# Fitting a nanobody to a Roseicella DUF2218 protein

How can a binder cover a surface that mixes small side chains, an aromatic ring and charges of both signs? That is the problem posed by the strands and neighboring loops of this site on a DUF2218 domain-containing protein from Roseicella. All structures and outcomes here are computed, and none is measured in an assay.

Target: MPAPQSQGAQDQGAPNQEASAEARVPTAMAGRYLTQLCKHFGHRVPTGIEDGRGWIAFQGGGCTLETDGDSLVMRIAAEDAASLARLEEVAASHLQRFAFRETLQIAWQPVG

Starting nanobody: QVQLVESGGGSVQAGGSLRLSCAASGSTSSIKSMAWFRQAPGKGREGVAVISNGKTYVDAVKGRFTISQDNAKNTLYLQMNSLKPEDTAMYYCAASPLYLGRILLSNSEFVQYWGQGTQVTVSS

Backbone model:
């Protein structure tokens, strides 16, 4: 069910505040990294994996993860640009740490 | 796993009203945002309205459509008034485990669960 947050507040993600980005990361290990990211963050925040698609419910935003051929596609949506930048760094730094056997090119592109 | 089933579609004349329902079942406590999307013949699927912390509508339906939910029944609604022929489309219920507003309407890639759709046809 949707959160019961009908507290009269408008969606804080108005077009000039809410922001999102995508990183398509070439790697043959996309599925493994997706699982590692979701399991790692699942100790601190809600996460899940269904039908090869993962999600992480960060504070101030969230991330979806999927594989597309030999790429890991990460998408982050956040309540504002500062939160987006923070979550991009959190996701990228953890992915780099898991990918100790390769050098990944992680580049975020604004979407939406 | 979450399953979404829409109902309430049908044919009406311009100016008429319809109320769509979307019943959610399964692990519904994980859902943080729900939305309606629509797809007109020959066009892409587009967002219509989202409910999460608040409600957000696309300009085309503001003042005519109202999104609401009944958590006790795990049901999402779309009340559609003053319907126009351009509202003709397959309407889809959508859900995300993330707290999303307008971003969800413009970025369907953040949708985790989709319903099968219910047809709305508005004749002149």
């Amino acid at each position: 069910m949707p959160a019961p947050q009908s507290q009269g507040a408008q969606d804080q993600g108005a077009p000039n505040q809410e922001a999102s980005a995508e990183a398509r990361v070439p790697t043959a290990m996309a599925g493994r990294y997706l699982t590692q990211l979701c399991k790692h963050f699942g100790h601190r925040v809600p996460t899940g994996i269904e039908d090869g698609r993962g999600w992480i419910a960060f504070q101030g935003g969230g991330c979806t993860l999927e594989t597309d051929g030999d790429s890991l596609v990460m998408r982050i949506a956040a309540e504002d640009a500062a939160s987006l930048a923070r979550l991009e760094e959190v996701a990228a730094s953890h992915l780099q740490r898991f990918a100790f056997r390769e050098t990944l090119q992680i580049a975020w592109q604004p979407v939406g | 796993q979450v399953q979404l089933v829409e109902s309430g579609g049908g044919s009406v004349q311009a100016g008429g009203s319809l109320r769509l329902s979307c019943a959610a079942s399964g692990s519904t406590s994980s859902i943080k945002s729900m939305a309606w999307f629509r797809q007109a013949p020959g066009k892409g699927r587009e967002g219509v309205a989202v409910i999460s912390n608040g409600k957000t509508y696309v300009d085309a339906v503001k003042g005519r459509f109202t999104i609401s939910q009944d958590n006790a029944k795990n049901t999402l609604y779309l009340q559609m008034n003053s319907l126009k022929p351009e509202d003709t489309a397959m309407y889809y219920c959508a859900a995300s485990p993330l707290y999303l507003g307008r971003i969800l309407l413009s970025n369907s890639e953040f949708v985790q669960y989709w319903g099968q759709g219910t047809q709305v046809t508005v004749s002149s």

Numbering is sequential along each chain, without an antibody scheme. Target residues are marked as such, and all others are the nanobody's. Each variant is made from, and compared with, the best design so far.

## Ile103Leu

What happens when CDR3's Ile103 becomes its isomer, leucine?

Prediction: Ile103Leu ranks far worse. The backbone hydrogen bond to target Glu18 and packing against target Glu18 and Ala19 survive, but packing against target Ser20 and Ala77 goes. Both residues are hydrophobic and equal in size, so the branch position probably matters.

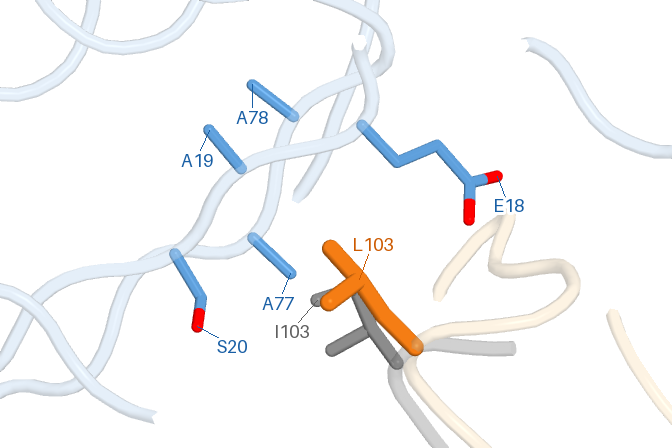
Ile103Leu, with the old side chain gray, the new one orange, and target Glu18, Ala19, Ser20 and Ala77 blue. Dashes in these pictures mark polar contacts in a single prediction; the discussion ignores those that don't recur across predictions.

## Phe110Leu

How does leucine compare with phenylalanine at CDR3 position 110?

Prediction: Phe110Leu scores far below the starting design. The ring spans target Ser20, Thr64, Arg75, Ile76 and Ala77, whereas leucine reaches only the arginine, apparently too small to cover this patch.

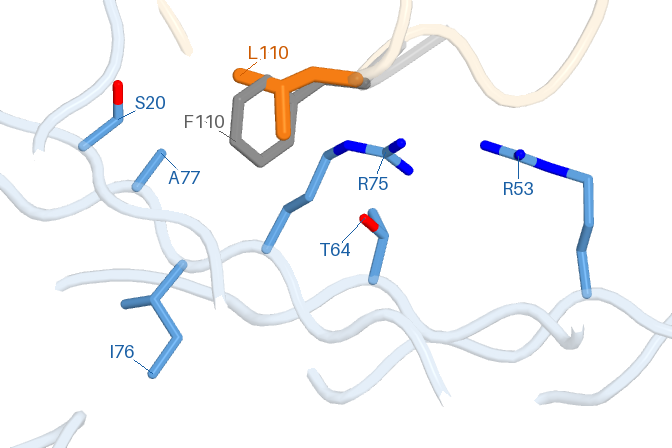
Phe110Leu beside target Ser20, Thr64, Arg75, Ile76 and Ala77.

## Leu100Tyr

What does tyrosine do at CDR3 position 100?

Prediction: Leu100Tyr is computed to be highly unfavorable. Leucine only grazes target Glu18 and Ala77. Tyrosine rests against that alanine and Gln112 gains target Trp55, but Ile103 loses target Ala19. These small changes do not readily explain the drop.

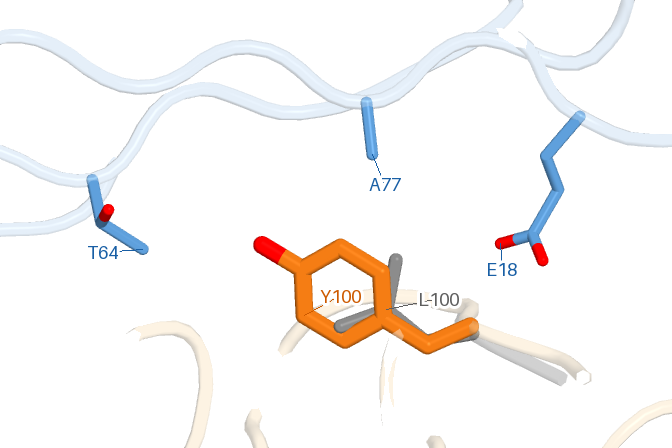
Leu100Tyr near target Glu18, Thr64 and Ala77.

## Arg102Gln and Ile103Thr

How do two neutral, polar substitutions fare in CDR3?

Prediction: Arg102Gln with Ile103Thr ranks worse. Both positions keep their backbone hydrogen bonds to target Glu18, and threonine adds another hydrogen bond to it. However, position 102 loses target Pro15, and position 103 retains packing only with target Ala77. Lost packing may outweigh the new bond, though the substitutions' effects cannot be separated.

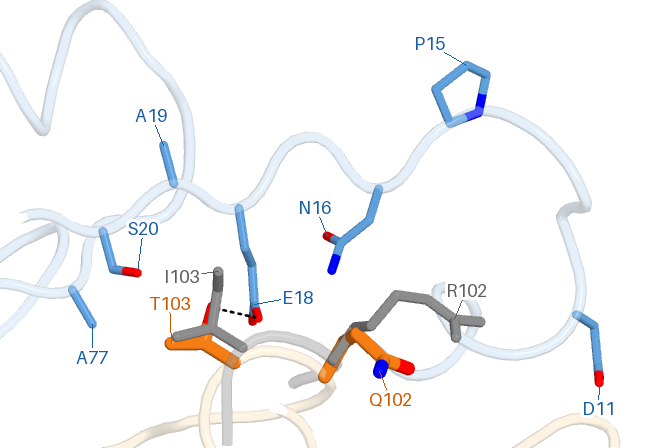
Arg102Gln and Ile103Thr with target Pro15, Glu18, Ala19, Ser20 and Ala77.

## Arg102Asn and Glu109Gln

What if two charged CDR3 residues become amides?

Prediction: Arg102Asn with Glu109Gln is expected to be a much weaker binder. Position 102 loses its packing against target Pro15 and its backbone bond to target Glu18. Gln109 still lies against target Arg75 but cannot form glutamate's salt bridge. The pose shifts, and either substitution could be responsible.

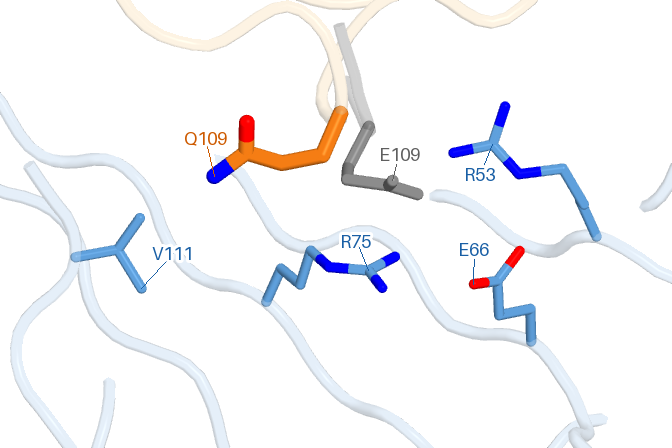
Glu109Gln near target Arg53, Glu66 and Arg75.

## Ile103Arg

What comes of a positive charge at position 103?

Prediction: Ile103Arg ranks far worse. The nanobody cannot be placed reliably, so its new contacts are unknown. A long, charged chain plausibly fits poorly where isoleucine meets the small target residues Ala19, Ser20 and Ala77.

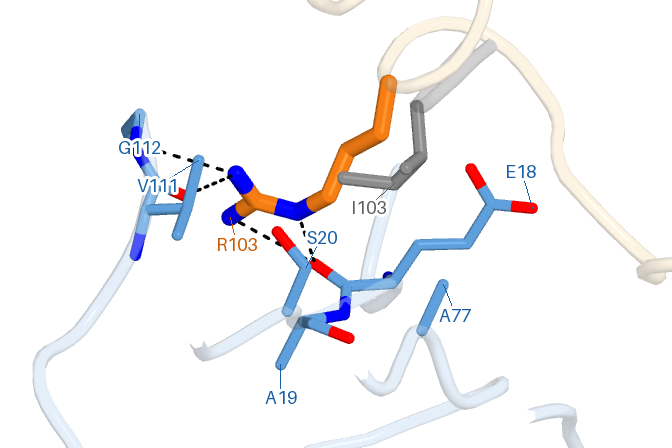
Ile103Arg with target Glu18, Ala19, Ser20 and Ala77.

## Tyr113Met

How does methionine fare at the end of CDR3?

Prediction: Tyr113Met scores below the starting design. Tyrosine hydrogen-bonds to target Glu50, while methionine, which has no side-chain donor, finds no lasting contact.

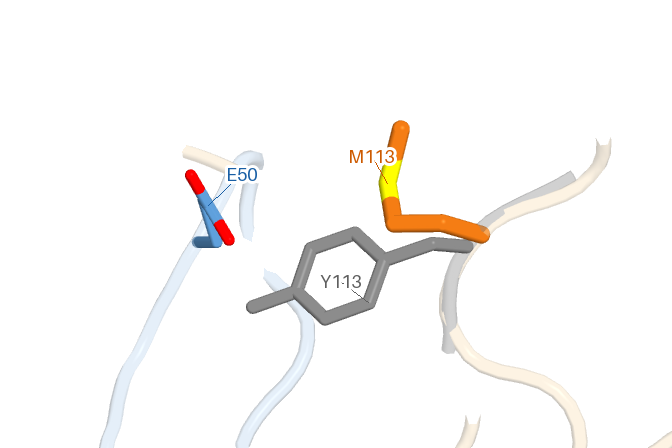
Tyr113Met beside target Glu50.

## Leu98Phe

What does phenylalanine do at CDR3 position 98?

Prediction: Leu98Phe ranks better and is carried forward. The ring keeps leucine's contacts with target Ala57 and Gly62 and adds target Trp55 and Thr64, while Leu100 settles against target Ala77. A broad, flat side chain seems to cover these strands more fully.

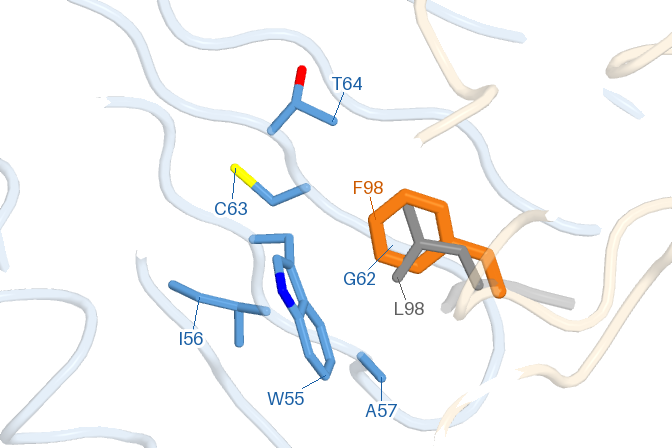
Leu98Phe with target Trp55, Ala57, Gly62 and Thr64.

## Ile103Gln

What if position 103 carries an amide?

Prediction: Ile103Gln is computed to be strongly unfavorable. Glutamine hydrogen-bonds to target Asn16 but keeps only target Ala19 among isoleucine's partners, and the pose moves. Phe110 gains target Gly62 and Cys63, yet Phe98 loses target Thr64, and the hydrogen bonds from Gln112 and Tyr113 disappear. Isoleucine may help position the whole loop.

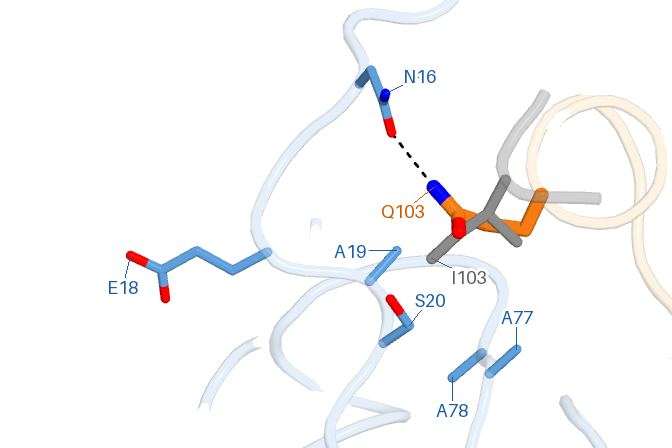
Ile103Gln near target Asn16, Glu18, Ala19 and Ala77.

## Leu100Pro

How does CDR3 respond to proline at position 100?

Prediction: Leu100Pro scores far below the best design so far. Packing against target Ala77 goes, the pose shifts, and Gly101 loses its backbone bond to target Glu18, although Gln112 gains target Trp55. Proline's constrained backbone may distort the loop.

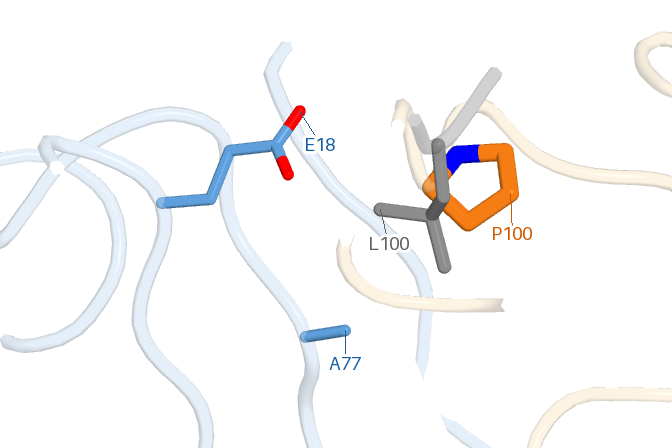
Leu100Pro beside target Glu18 and Ala77.

## Gln112Glu

What comes of a negative charge at CDR3 position 112?

Prediction: Gln112Glu ranks about level and is not kept. A hydrogen bond to target Arg53 becomes a salt bridge, and packing against target Trp55 appears. But the new charge lies near the negative target Glu50, which loses its bond to Tyr113. Gains and costs may cancel.

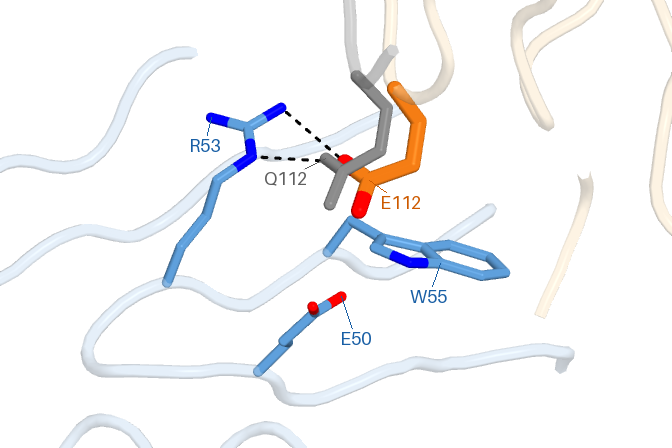
Gln112Glu with target Glu50, Arg53 and Trp55.

## Thr28Ile and Ser52Gly

What happens when CDR1 and CDR2 each give up a hydroxyl?

Prediction: Thr28Ile with Ser52Gly is expected to be a stronger binder, and both are carried forward. Neither old residue holds a steady contact in the preceding design. Ile28 now lies against the nonpolar target Met1 and Pro2, Gly52 brushes target Pro4 and Ser6, and Gln112 gains target Trp55. Hydrophobic packing may help, but neither substitution is tested alone.

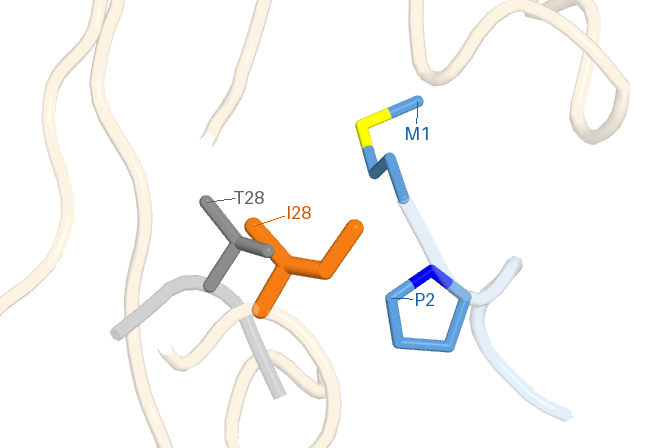
Thr28Ile beside target Met1 and Pro2.

## Phe110Leu, revisited

How does leucine at position 110 fare in the current design?

Prediction: Phe110Leu again ranks far worse. Of target Thr64, Arg75, Ile76 and Ala77, it retains only the alanine, and Gln112 loses its bond to target Arg53. New contacts, Tyr57 with target Asp11 and Leu100 with target Ala78, apparently cannot replace the ring.

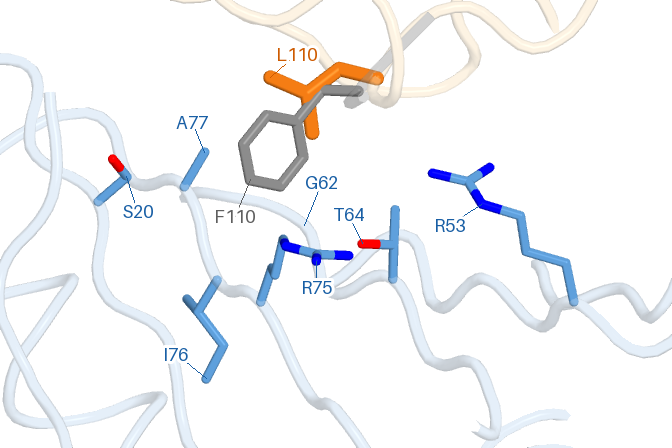
Phe110Leu with target Thr64, Arg75, Ile76 and Ala77.

## Tyr99Lys and Ile103Phe

What if CDR3 gives up one aromatic ring and acquires another?

Prediction: Tyr99Lys with Ile103Phe is computed to be very unfavorable. Lysine loses tyrosine's contact with target Gln5 and merely skims target Glu18. Phe103 keeps isoleucine's contacts except target Ala77, and Glu109 stops packing against target Arg75. Either substitution, or both, may be at fault.

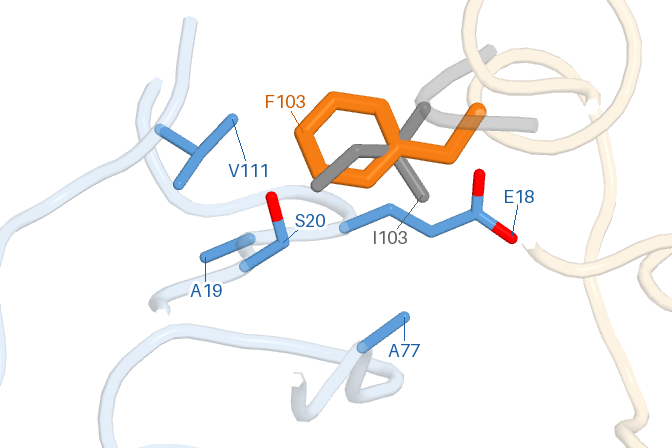
Ile103Phe near target Glu18, Ala19, Ser20 and Ala77.

## Pro97His

How does histidine compare with proline at CDR3 position 97?

Prediction: Pro97His scores above the best design so far and is kept. Both residues lie against target Trp55, so the differences arise elsewhere. Phe98 gains target Ile56 and Cys63, and Tyr113 adds packing against target Glu50, while Glu109 and Gln112 lose hydrogen bonds to target Arg53. Releasing proline's constraint may let the loop settle more closely.

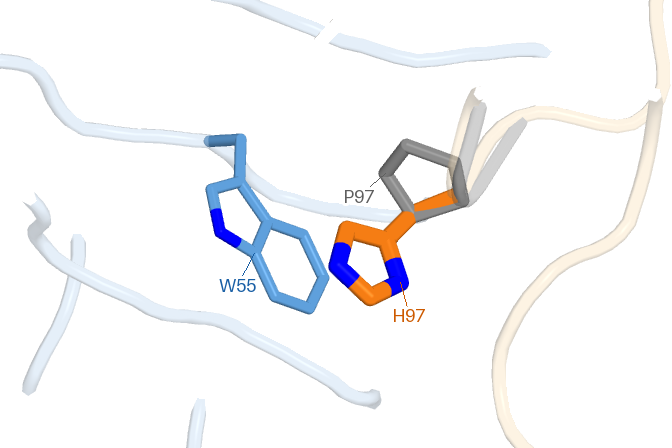
Pro97His beside target Trp55.

## Ile51Ala and Tyr99Phe

What does trimming side chains in CDR2 and CDR3 do?

Prediction: Ile51Ala with Tyr99Phe ranks much the same and is not adopted. The faint contacts of Ile51 with target Gln5 and Tyr99 with target Glu18 vanish. The pose shifts, parting Met34 from target Pro2 and Asn74 from target Met1, at no evident net cost.

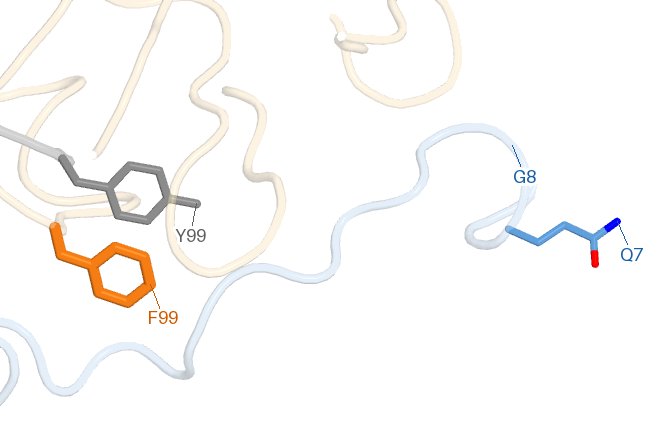
Tyr99Phe with target Gln7 and Gly8.

## Ile103Tyr and Asn107Ser

What if one CDR3 side chain grows while another shrinks?

Prediction: Ile103Tyr with Asn107Ser is expected to be a far weaker binder. Tyrosine adds a hydrogen bond to the backbone of target Val111 but loses target Ala77. Ser107 drops asparagine's glancing contacts, and Phe110 loses target Ser20. A poor fit at 103 would agree with earlier variants, though serine may contribute.

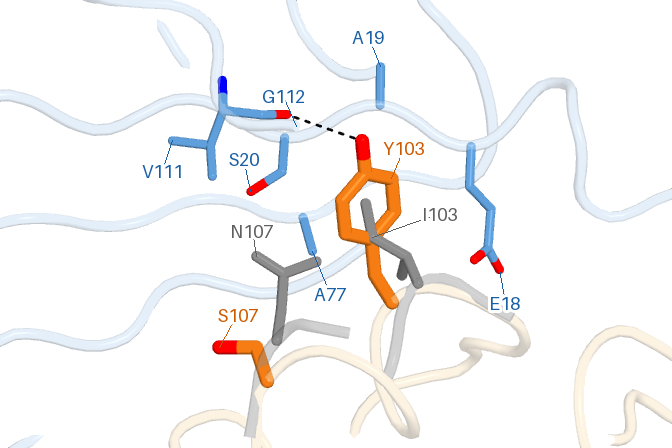
Ile103Tyr and Asn107Ser near target Glu18, Ser20, Ala77 and Val111.

## What does this target want from a binder?

The overall best design carries Thr28Ile, Ser52Gly, Pro97His and Leu98Phe. It ranks far better than the start, and its interface is predicted with confidence.

Final nanobody: QVQLVESGGGSVQAGGSLRLSCAASGSISSIKSMAWFRQAPGKGREGVAVIGNGKTYVDAVKGRFTISQDNAKNTLYLQMNSLKPEDTAMYYCAASHFYLGRILLSNSEFVQYWGQGTQVTVSS

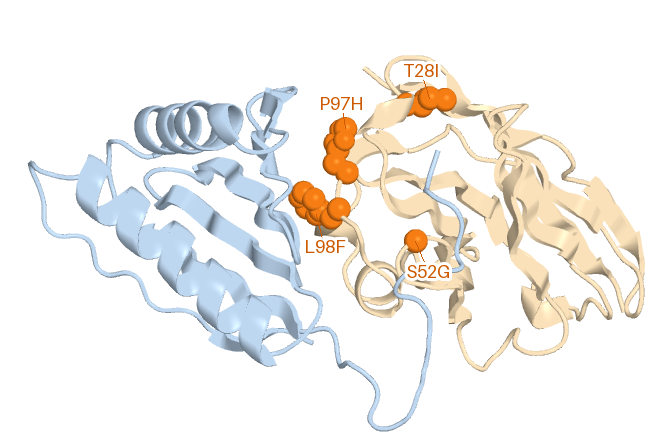
The final complex, with the target pale blue, the nanobody pale orange, and side chains that differ from the start as orange spheres.

The predictions favor an interface carried by closely fitted hydrophobic side chains in CDR3. Phenylalanine beats leucine at both 98 and 110, covering the strands around target Trp55 and Arg75, respectively. Position 103 favors nonpolar, beta-branched isoleucine, which reaches target Ala19, Ser20 and Ala77 together. Every variant that replaces it ranks worse.

Around this core, the predictions favor histidine over proline at 97, leucine at 100, backbone hydrogen bonds from residues 101 to 103 to target Glu18, and Tyr113 bonding to target Glu50. Ile28 and Gly52 are favored as a pair, with the isoleucine against the target's N-terminus.

They disfavor proline or tyrosine at 100, and the combination of Arg102Asn and Glu109Gln. Trading packing for a polar contact also looks unpromising, since the variants that gain a hydrogen bond at 103 all lose packing there and rank worse.